The binder covers a patch made of two loops, a short helix and the C-terminal end of the target, a DHHA1 domain-containing protein from Chloroflexota. Every structure and binding verdict here comes from computation, not experiment.

Target: MKHFSIGARDYQKWNGRLIWTTLSLEDRHKIGYPGRDDADLVNVLSSVEDMDVCVIFIEQSDGTVKVSWRAKLGFDVSAVAIQFEGGGHKPAAGATIQGQLDSVKEDVLKATRKLL

Starting antibody Fv: VH: EVKLEESGGGLVQPGGSMKLSCVASRFNFSTSTMNWVRQSPEKGLEWVAQIESKAYNYATHYAESVKGRFTISRDDSKSSVYLQMNNLRAEDTGIYYCTGPDFLNWGQGTLVTVSA VL: DIVMTQAAPSVPVTPGESVSISCRSSKSLLDDYGYNELYWFLQRPGQSPQLLIYRASNRLSGVPDRFSGSGSGTAFTLRISRVEAEDVGVYYCMQLYEVPYTFGAGTKLELK

Predicted starting complex, target first:
Amino acid sequence: MKHFSIGARDYQKWNGRLIWTTLSLEDRHKIGYPGRDDADLVNVLSSVEDMDVCVIFIEQSDGTVKVSWRAKLGFDVSAVAIQFEGGGHKPAAGATIQGQLDSVKEDVLKATRKLL
Amino acid sequence: EVKLEESGGGLVQPGGSMKLSCVASRFNFSTSTMNWVRQSPEKGLEWVAQIESKAYNYATHYAESVKGRFTISRDDSKSSVYLQMNNLRAEDTGIYYCTGPDFLNWGQGTLVTVSA
Amino acid sequence: DIVMTQAAPSVPVTPGESVSISCRSSKSLLDDYGYNELYWFLQRPGQSPQLLIYRASNRLSGVPDRFSGSGSGTAFTLRISRVEAEDVGVYYCMQLYEVPYTFGAGTKLELK
């Protein structure tokens, strides 16, 4: 929560159009993040001007990564989420992906960049 | 900036056929749902057909008034969407617009006139 | 099919006045994700429709702040404060809740 409030600036960018952030198990323990709910994180990141798509990666203790996408008008993030057996609708989608955080991040970002 | 350019309109007799084309540029065509919308003085704006992206297996949807007579298709390698119109009727007369996802982007339209 | 009703076919206005344009739907447009799938378009004479407001209340980038959208469910309003001459044209509401997507009949904004 503390890191998230300050962490509105703790994100990475690609091409000025795609932003993302990660929340590892260590990060969640360190800042006392109480739940699996990513709605507040996604809403803050999606409010950043000058981006088209945002992605949040939340590492889970069961060896999966919970991934959330949001998009501005004209982009369909559910089309990416479907590739990872997730779903949703055009401005907002999610998936739970088996794998290590860095590997999942690499695969998801590669697929997500194709929207742009 | 995004550009959608329709072509293929003209004068056609009732019962005739015509194929409209729309070429997109500077646009994520292959991941985007595409639509045709027509406009006439009698009926105003009327959504005609939609074709979804590859992620949705190119699923198609039609207004009841054109079902069975019109076929929407796409060629992602050419960033193009098409509308094959068969068994045309006077009530099909109008300006036909190509539109992108969320109807954010519109072409300038191509006029179709069905008249004896 | 969802019927979109714009009760007023035209609205006369003096420049500088504020106006509201109403749109009603035959079915709630509030989707499972909390979005009202109601869109407002302006068509100026000789031009293609252009999007102004998406998901009931969100102004598209580049649209002047004198345009605002409100409403939820089945009743929606487009407000134009301090109308300018370039605001004349036909305003359409459209639902994107489900296929077939449907438009209202339009409301023409005219200078007195």

Numbering is sequential along each chain. Antibody residues are marked heavy or light, and all others are the target's. Each mutant is compared with the parent, the best design up to that point.

With light Y33K/Y35N, predicted affinity falls sharply. In the parent these CDR-L1 tyrosines cover Gly88, His89 and Pro91. The mutant has no reliable pose, so it is only an inference that this loop prefers nonpolar cover.

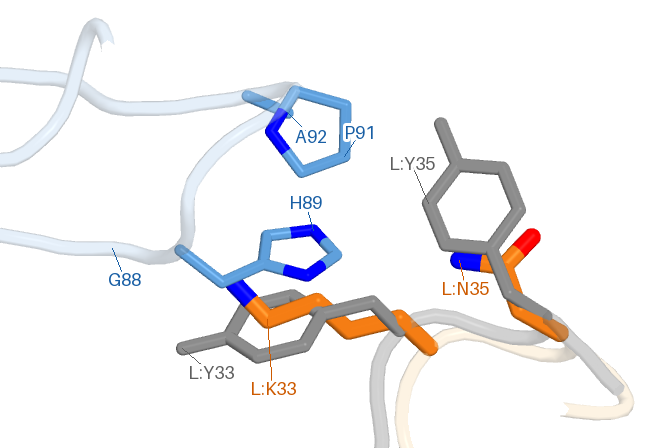
Light Y33K/Y35N overlaid on the parent's pose near His89 and Pro91, with old side chains gray, new ones orange and target residues blue. The close-ups each come from a single predicted structure, whose polar contacts are dashed; a bond that most other predictions lack is treated as absent in the text.

Light N58D leaves computed binding about the same. Neither side chain at this CDR-L2 position keeps a steady hold on the target, and light Tyr33 losing touch with Gly88 has no evident cost. The parent stays.

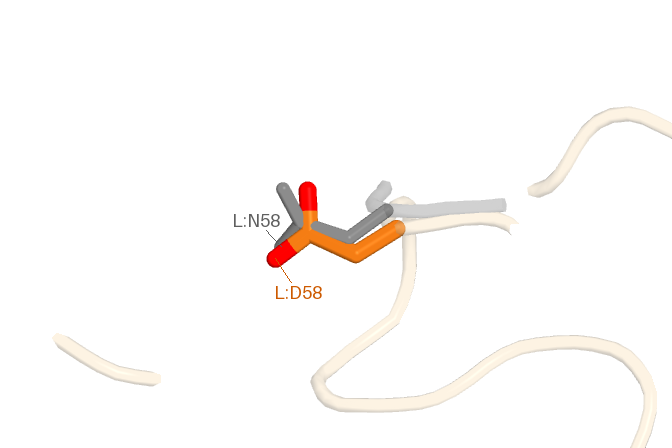
Light N58D, with no target residue near enough to draw.

Light Y33I ranks higher and becomes the parent. Isoleucine keeps the packing on His89 but gives up Gly88. Light Tyr35 also leaves His89, while light Asp32 gains a hydrogen bond to it. The smaller side chain may let the loop settle differently around the histidine.

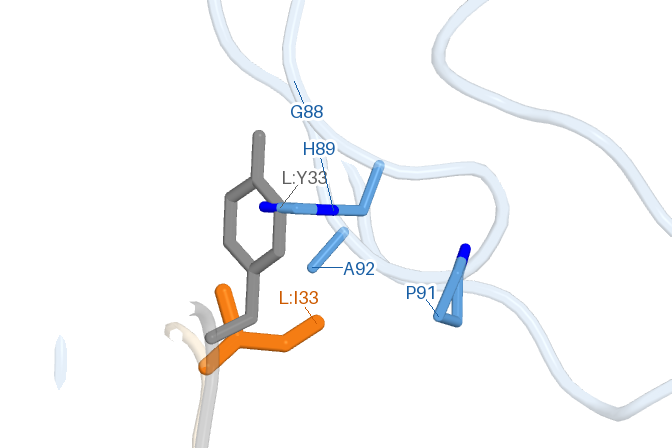
Light Y33I beside Gly88, His89, Pro91 and Ala92.

Combining heavy P101I with light Y54G makes the modelled interaction stronger, and both are carried forward. In CDR-H3, the proline reached only Gly74, whereas isoleucine also lies against Phe75, Asp76 and Lys90. Removing the framework tyrosine nearly ends that position's contact with Leu73, but light Tyr39 and light Arg55 take over. Lys90 trades a hydrogen bond with heavy Thr33 for a salt bridge with heavy Asp102. Broader packing could explain the gain, though neither mutation is tested alone.

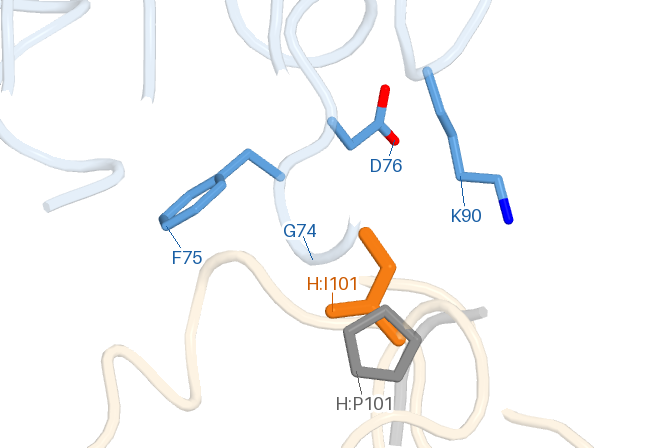
Heavy P101I beside Gly74, Phe75, Asp76 and Lys90.

For heavy N28S/D102N/L104I plus light Y35L, computed binding goes up, giving a new parent. Heavy Asn28 in CDR-H1 was hydrogen bonding to the backbone of Leu115 and Leu116, and serine extends this to Lys114. Heavy Ile104 packs on Leu73, which the leucine had only grazed, and light Leu35 keeps the contact with Pro91.

Heavy Asn102 retains the Leu73 packing and the Gly74 backbone bond but loses the salt bridge. Lys90 pairs with heavy Glu52 instead, leaving heavy Ile101 and escaping the nearby positive charge of light Arg55. Heavy Ala55 also picks up Ile82. The credit belongs to the whole set.

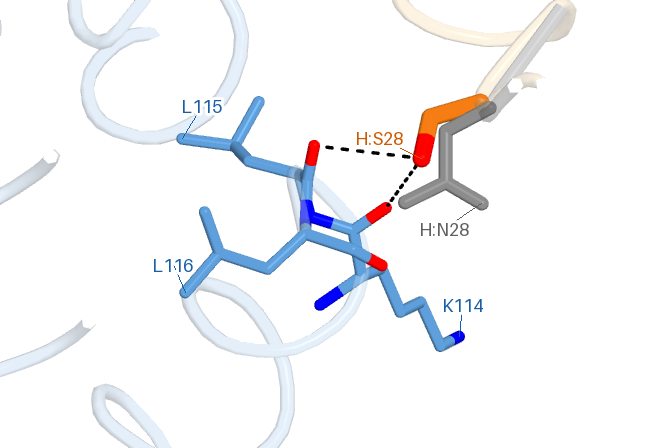
Heavy N28S beside Lys114, Leu115 and Leu116.

Heavy T31G/Y56I/I104K with light G54N ranks far lower, and no dependable pose emerges. In the parent, heavy Thr31 rests on Leu115, and heavy Tyr56 in CDR-H2 hydrogen bonds to Asp76 and Ser78 while packing on Asp76, Ala79 and Ile82. The mutant removes both side chains and puts a charge and an amide near the hydrophobic Leu73. Any of these could hurt.

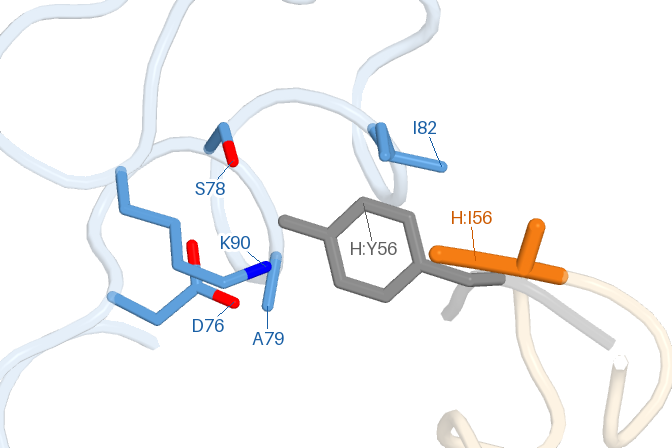
Heavy Y56I overlaid on the parent's pose near Asp76, Ser78, Ala79 and Ile82.

The modelled interaction gets much weaker with heavy E52D/Y56F/I104P and light D32L. The pose is uncertain, leaving only chemistry to go on. Aspartate has less reach toward Lys90, phenylalanine lacks the hydroxyl for Asp76 and Ser78, and leucine has no polar group for His89. Proline may also distort CDR-H3 beside Leu73.

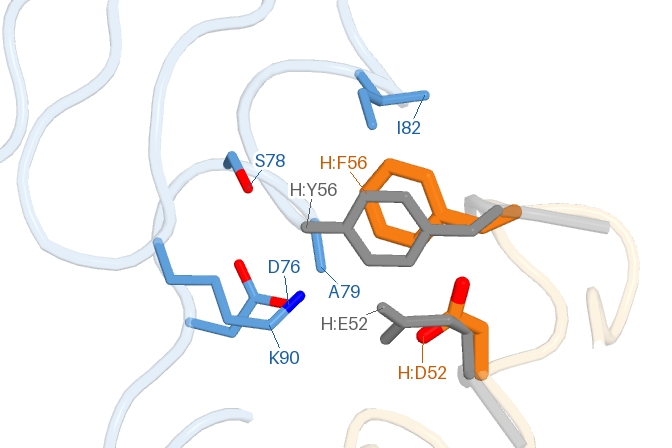
Heavy Y56F/E52D overlaid on the parent's pose near Asp76, Ser78, Ile82 and Lys90.

Predicted affinity is essentially unchanged by heavy T33D, so it is not kept. The CDR-H1 threonine only brushed Lys90, and aspartate forms a salt bridge with it, while heavy Ile101 regains contact. However, heavy Glu52 loses its own bridge and heavy Ser28 loses its bond to Lys114. The lysine at position 90 appears simply to swap partners.

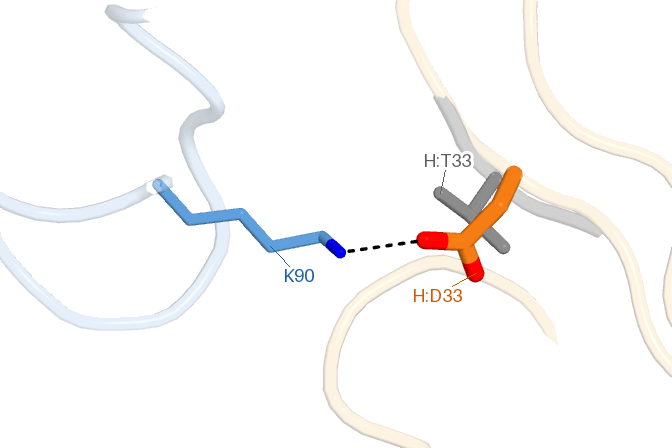
Heavy T33D beside Lys90.

On its own, heavy S28D makes computed binding go down. Serine bonded to the backbone of Lys114, Leu115 and Leu116 and packed on Leu115, whereas aspartate merely rests against Lys114. A likely reason is that a carboxylate cannot donate hydrogen bonds to the carbonyls exposed at the end of a helix.

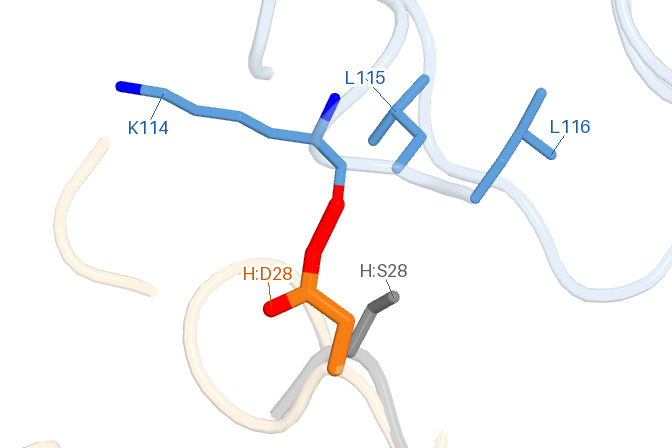
Heavy S28D beside Lys114, Leu115 and Leu116.

Pairing heavy N102T with light D32G gives a steep fall in predicted affinity and no trustworthy pose. Glycine removes the side chain that bonds to His89, and a branched threonine may fit poorly where asparagine met Leu73 and Gly74. The two effects cannot be separated.

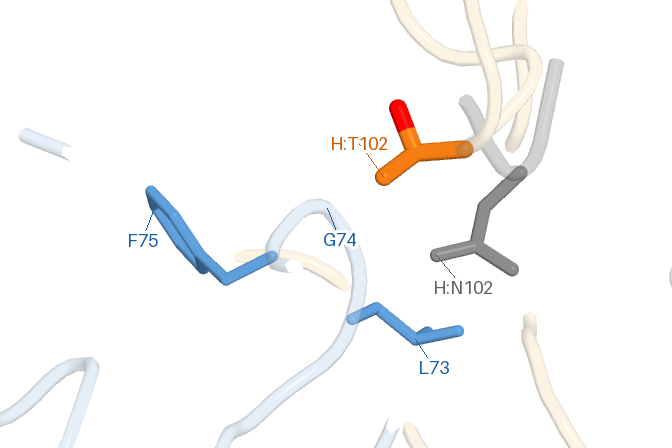
Heavy N102T overlaid on the parent's pose near Leu73, Gly74 and Phe75.

Heavy S28N/I101P/N102E/I104L, which mostly restores starting residues, ranks much lower. Heavy Asn28 packs on Leu115 and Leu116 without the backbone bonds, and heavy Pro101 again reaches only Gly74. The heavy Glu52 bridge to Lys90 and the heavy Ala55 contact with Ile82 also disappear. Heavy Glu102 and heavy Leu104 keep their predecessors' contacts, so the visible losses lie elsewhere.

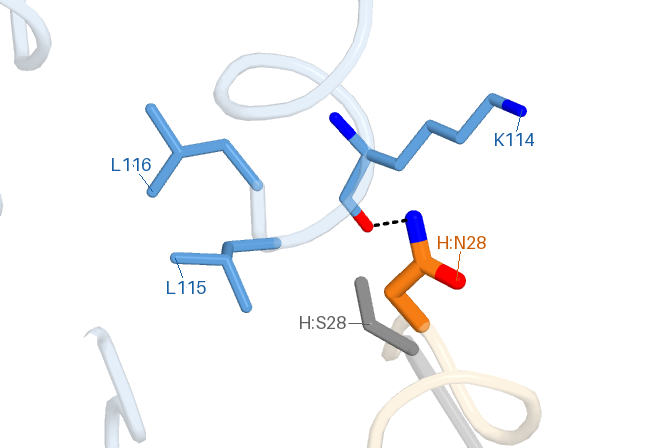
Heavy S28N beside Lys114, Leu115 and Leu116.

Computed binding goes down a long way with heavy S28D/Y56L. The aspartate now has no stable contact. Leucine keeps Ile82 but loses the tyrosine's hydrogen bonds and its packing on Asp76 and Ala79. Heavy Ala55 leaves Ile82 and heavy Glu52 comes close to the like-charged Asp76, although heavy Ile101 gains Lys90. The drop exceeds that of heavy S28D alone, suggesting that the tyrosine matters too.

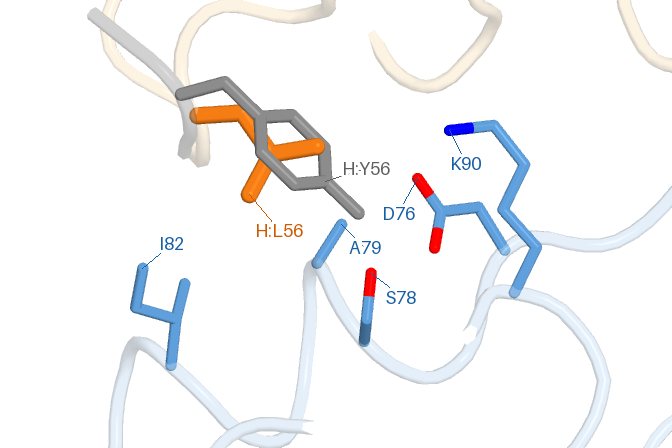
Heavy Y56L beside Asp76, Ser78, Ala79 and Ile82.

Heavy S28G together with light Y39L/R55K/N58H makes the modelled interaction far weaker, and the antibody cannot be placed with confidence. Glycine lacks the serine hydroxyl that faced the target's C-terminal end. Light Tyr39 and light Arg55, both replaced, packed on Leu73, and the arginine on Pro91 as well. Light Asn58 hardly touched Leu73.

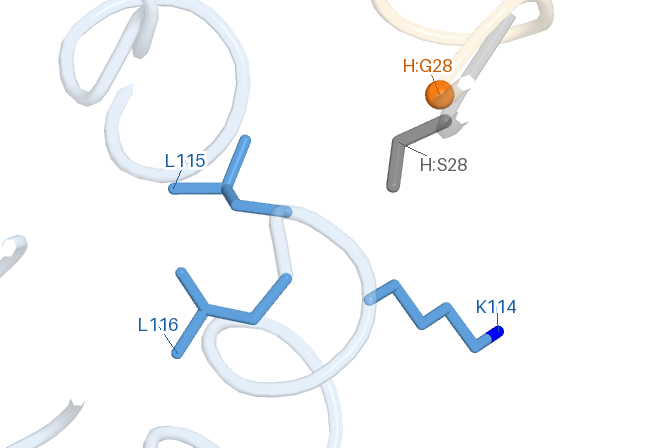
Heavy S28G overlaid on the parent's pose near Lys114, Leu115 and Leu116.

With heavy S28A/N102T and light R55V/L60T, predicted affinity falls heavily, again without a reliable pose. Alanine has no hydroxyl either, threonine again replaces the asparagine at Gly74, and valine is probably too short to span Leu73 and Pro91. Light Leu60 was only at the fringe of Leu73. No single culprit can be identified.

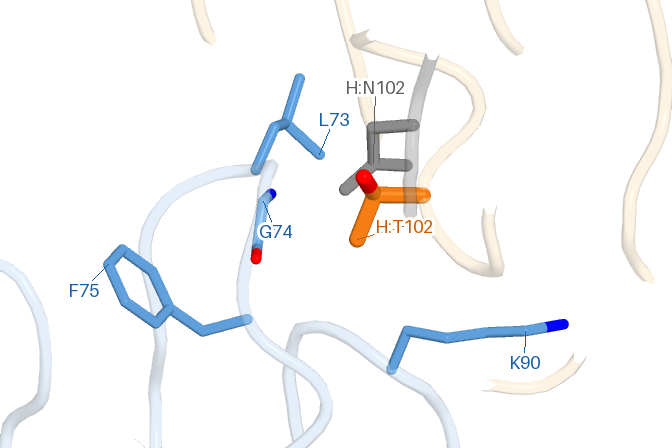
Heavy N102T beside Leu73, Gly74, Phe75 and Lys90.

Heavy E52Y/Y56Q ranks far below the parent. Tyrosine only skims Lys90, where glutamate made a salt bridge. Glutamine keeps the bond to Asp76 and the contact with Ile82, but loses the bond to Ser78 and the packing on Asp76 and Ala79. Heavy Ala55 also leaves Ile82, and renewed packing of heavy Ile101 on Lys90 evidently does not compensate.

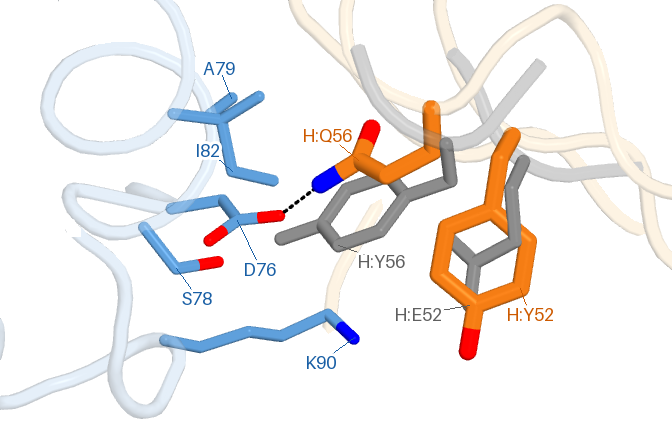
Heavy Y56Q/E52Y beside Asp76, Ser78, Ala79, Ile82 and Lys90.

The best design overall carries heavy N28S/P101I/D102N/L104I and light Y33I/Y35L/Y54G. It ranks far higher than the start, and its interface is predicted with confidence.

Final design: VH: EVKLEESGGGLVQPGGSMKLSCVASRFSFSTSTMNWVRQSPEKGLEWVAQIESKAYNYATHYAESVKGRFTISRDDSKSSVYLQMNNLRAEDTGIYYCTGINFINWGQGTLVTVSA VL: DIVMTQAAPSVPVTPGESVSISCRSSKSLLDDIGLNELYWFLQRPGQSPQLLIGRASNRLSGVPDRFSGSGSGTAFTLRISRVEAEDVGVYYCMQLYEVPYTFGAGTKLELK

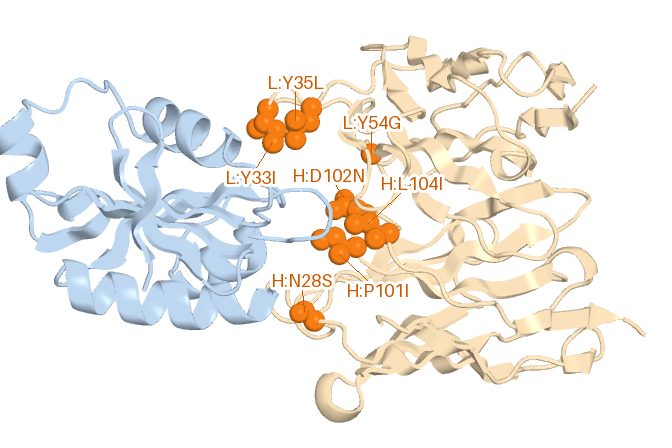
The final complex, with the target pale blue, the binder pale orange and side chains that differ from the start as orange spheres.

For this target, the predictions favor a small hydrogen-bond donor such as heavy Ser28 against the backbone of Lys114 to Leu116, with heavy Thr31 on Leu115. They favor tyrosine at heavy 56, whose ring and hydroxyl serve Asp76, Ser78, Ala79 and Ile82 together. The loop from Leu73 to Asp76 suits packing from heavy Ile101, heavy Ile104, light Tyr39 and light Arg55, with heavy Asn102 bonding to the Gly74 backbone. Lys90 takes an acidic partner such as heavy Glu52, and adding another brings no predicted gain. His89 and Pro91 suit aliphatic side chains at light 33 and 35, with light Asp32 as a polar partner for the histidine.

The clearest thing to avoid is aspartate at heavy 28. Replacing heavy Tyr56, putting threonine at heavy 102, making light 33 and 35 both polar, or removing light Asp32 or light Arg55 also looks risky, though that evidence comes only from combined mutations.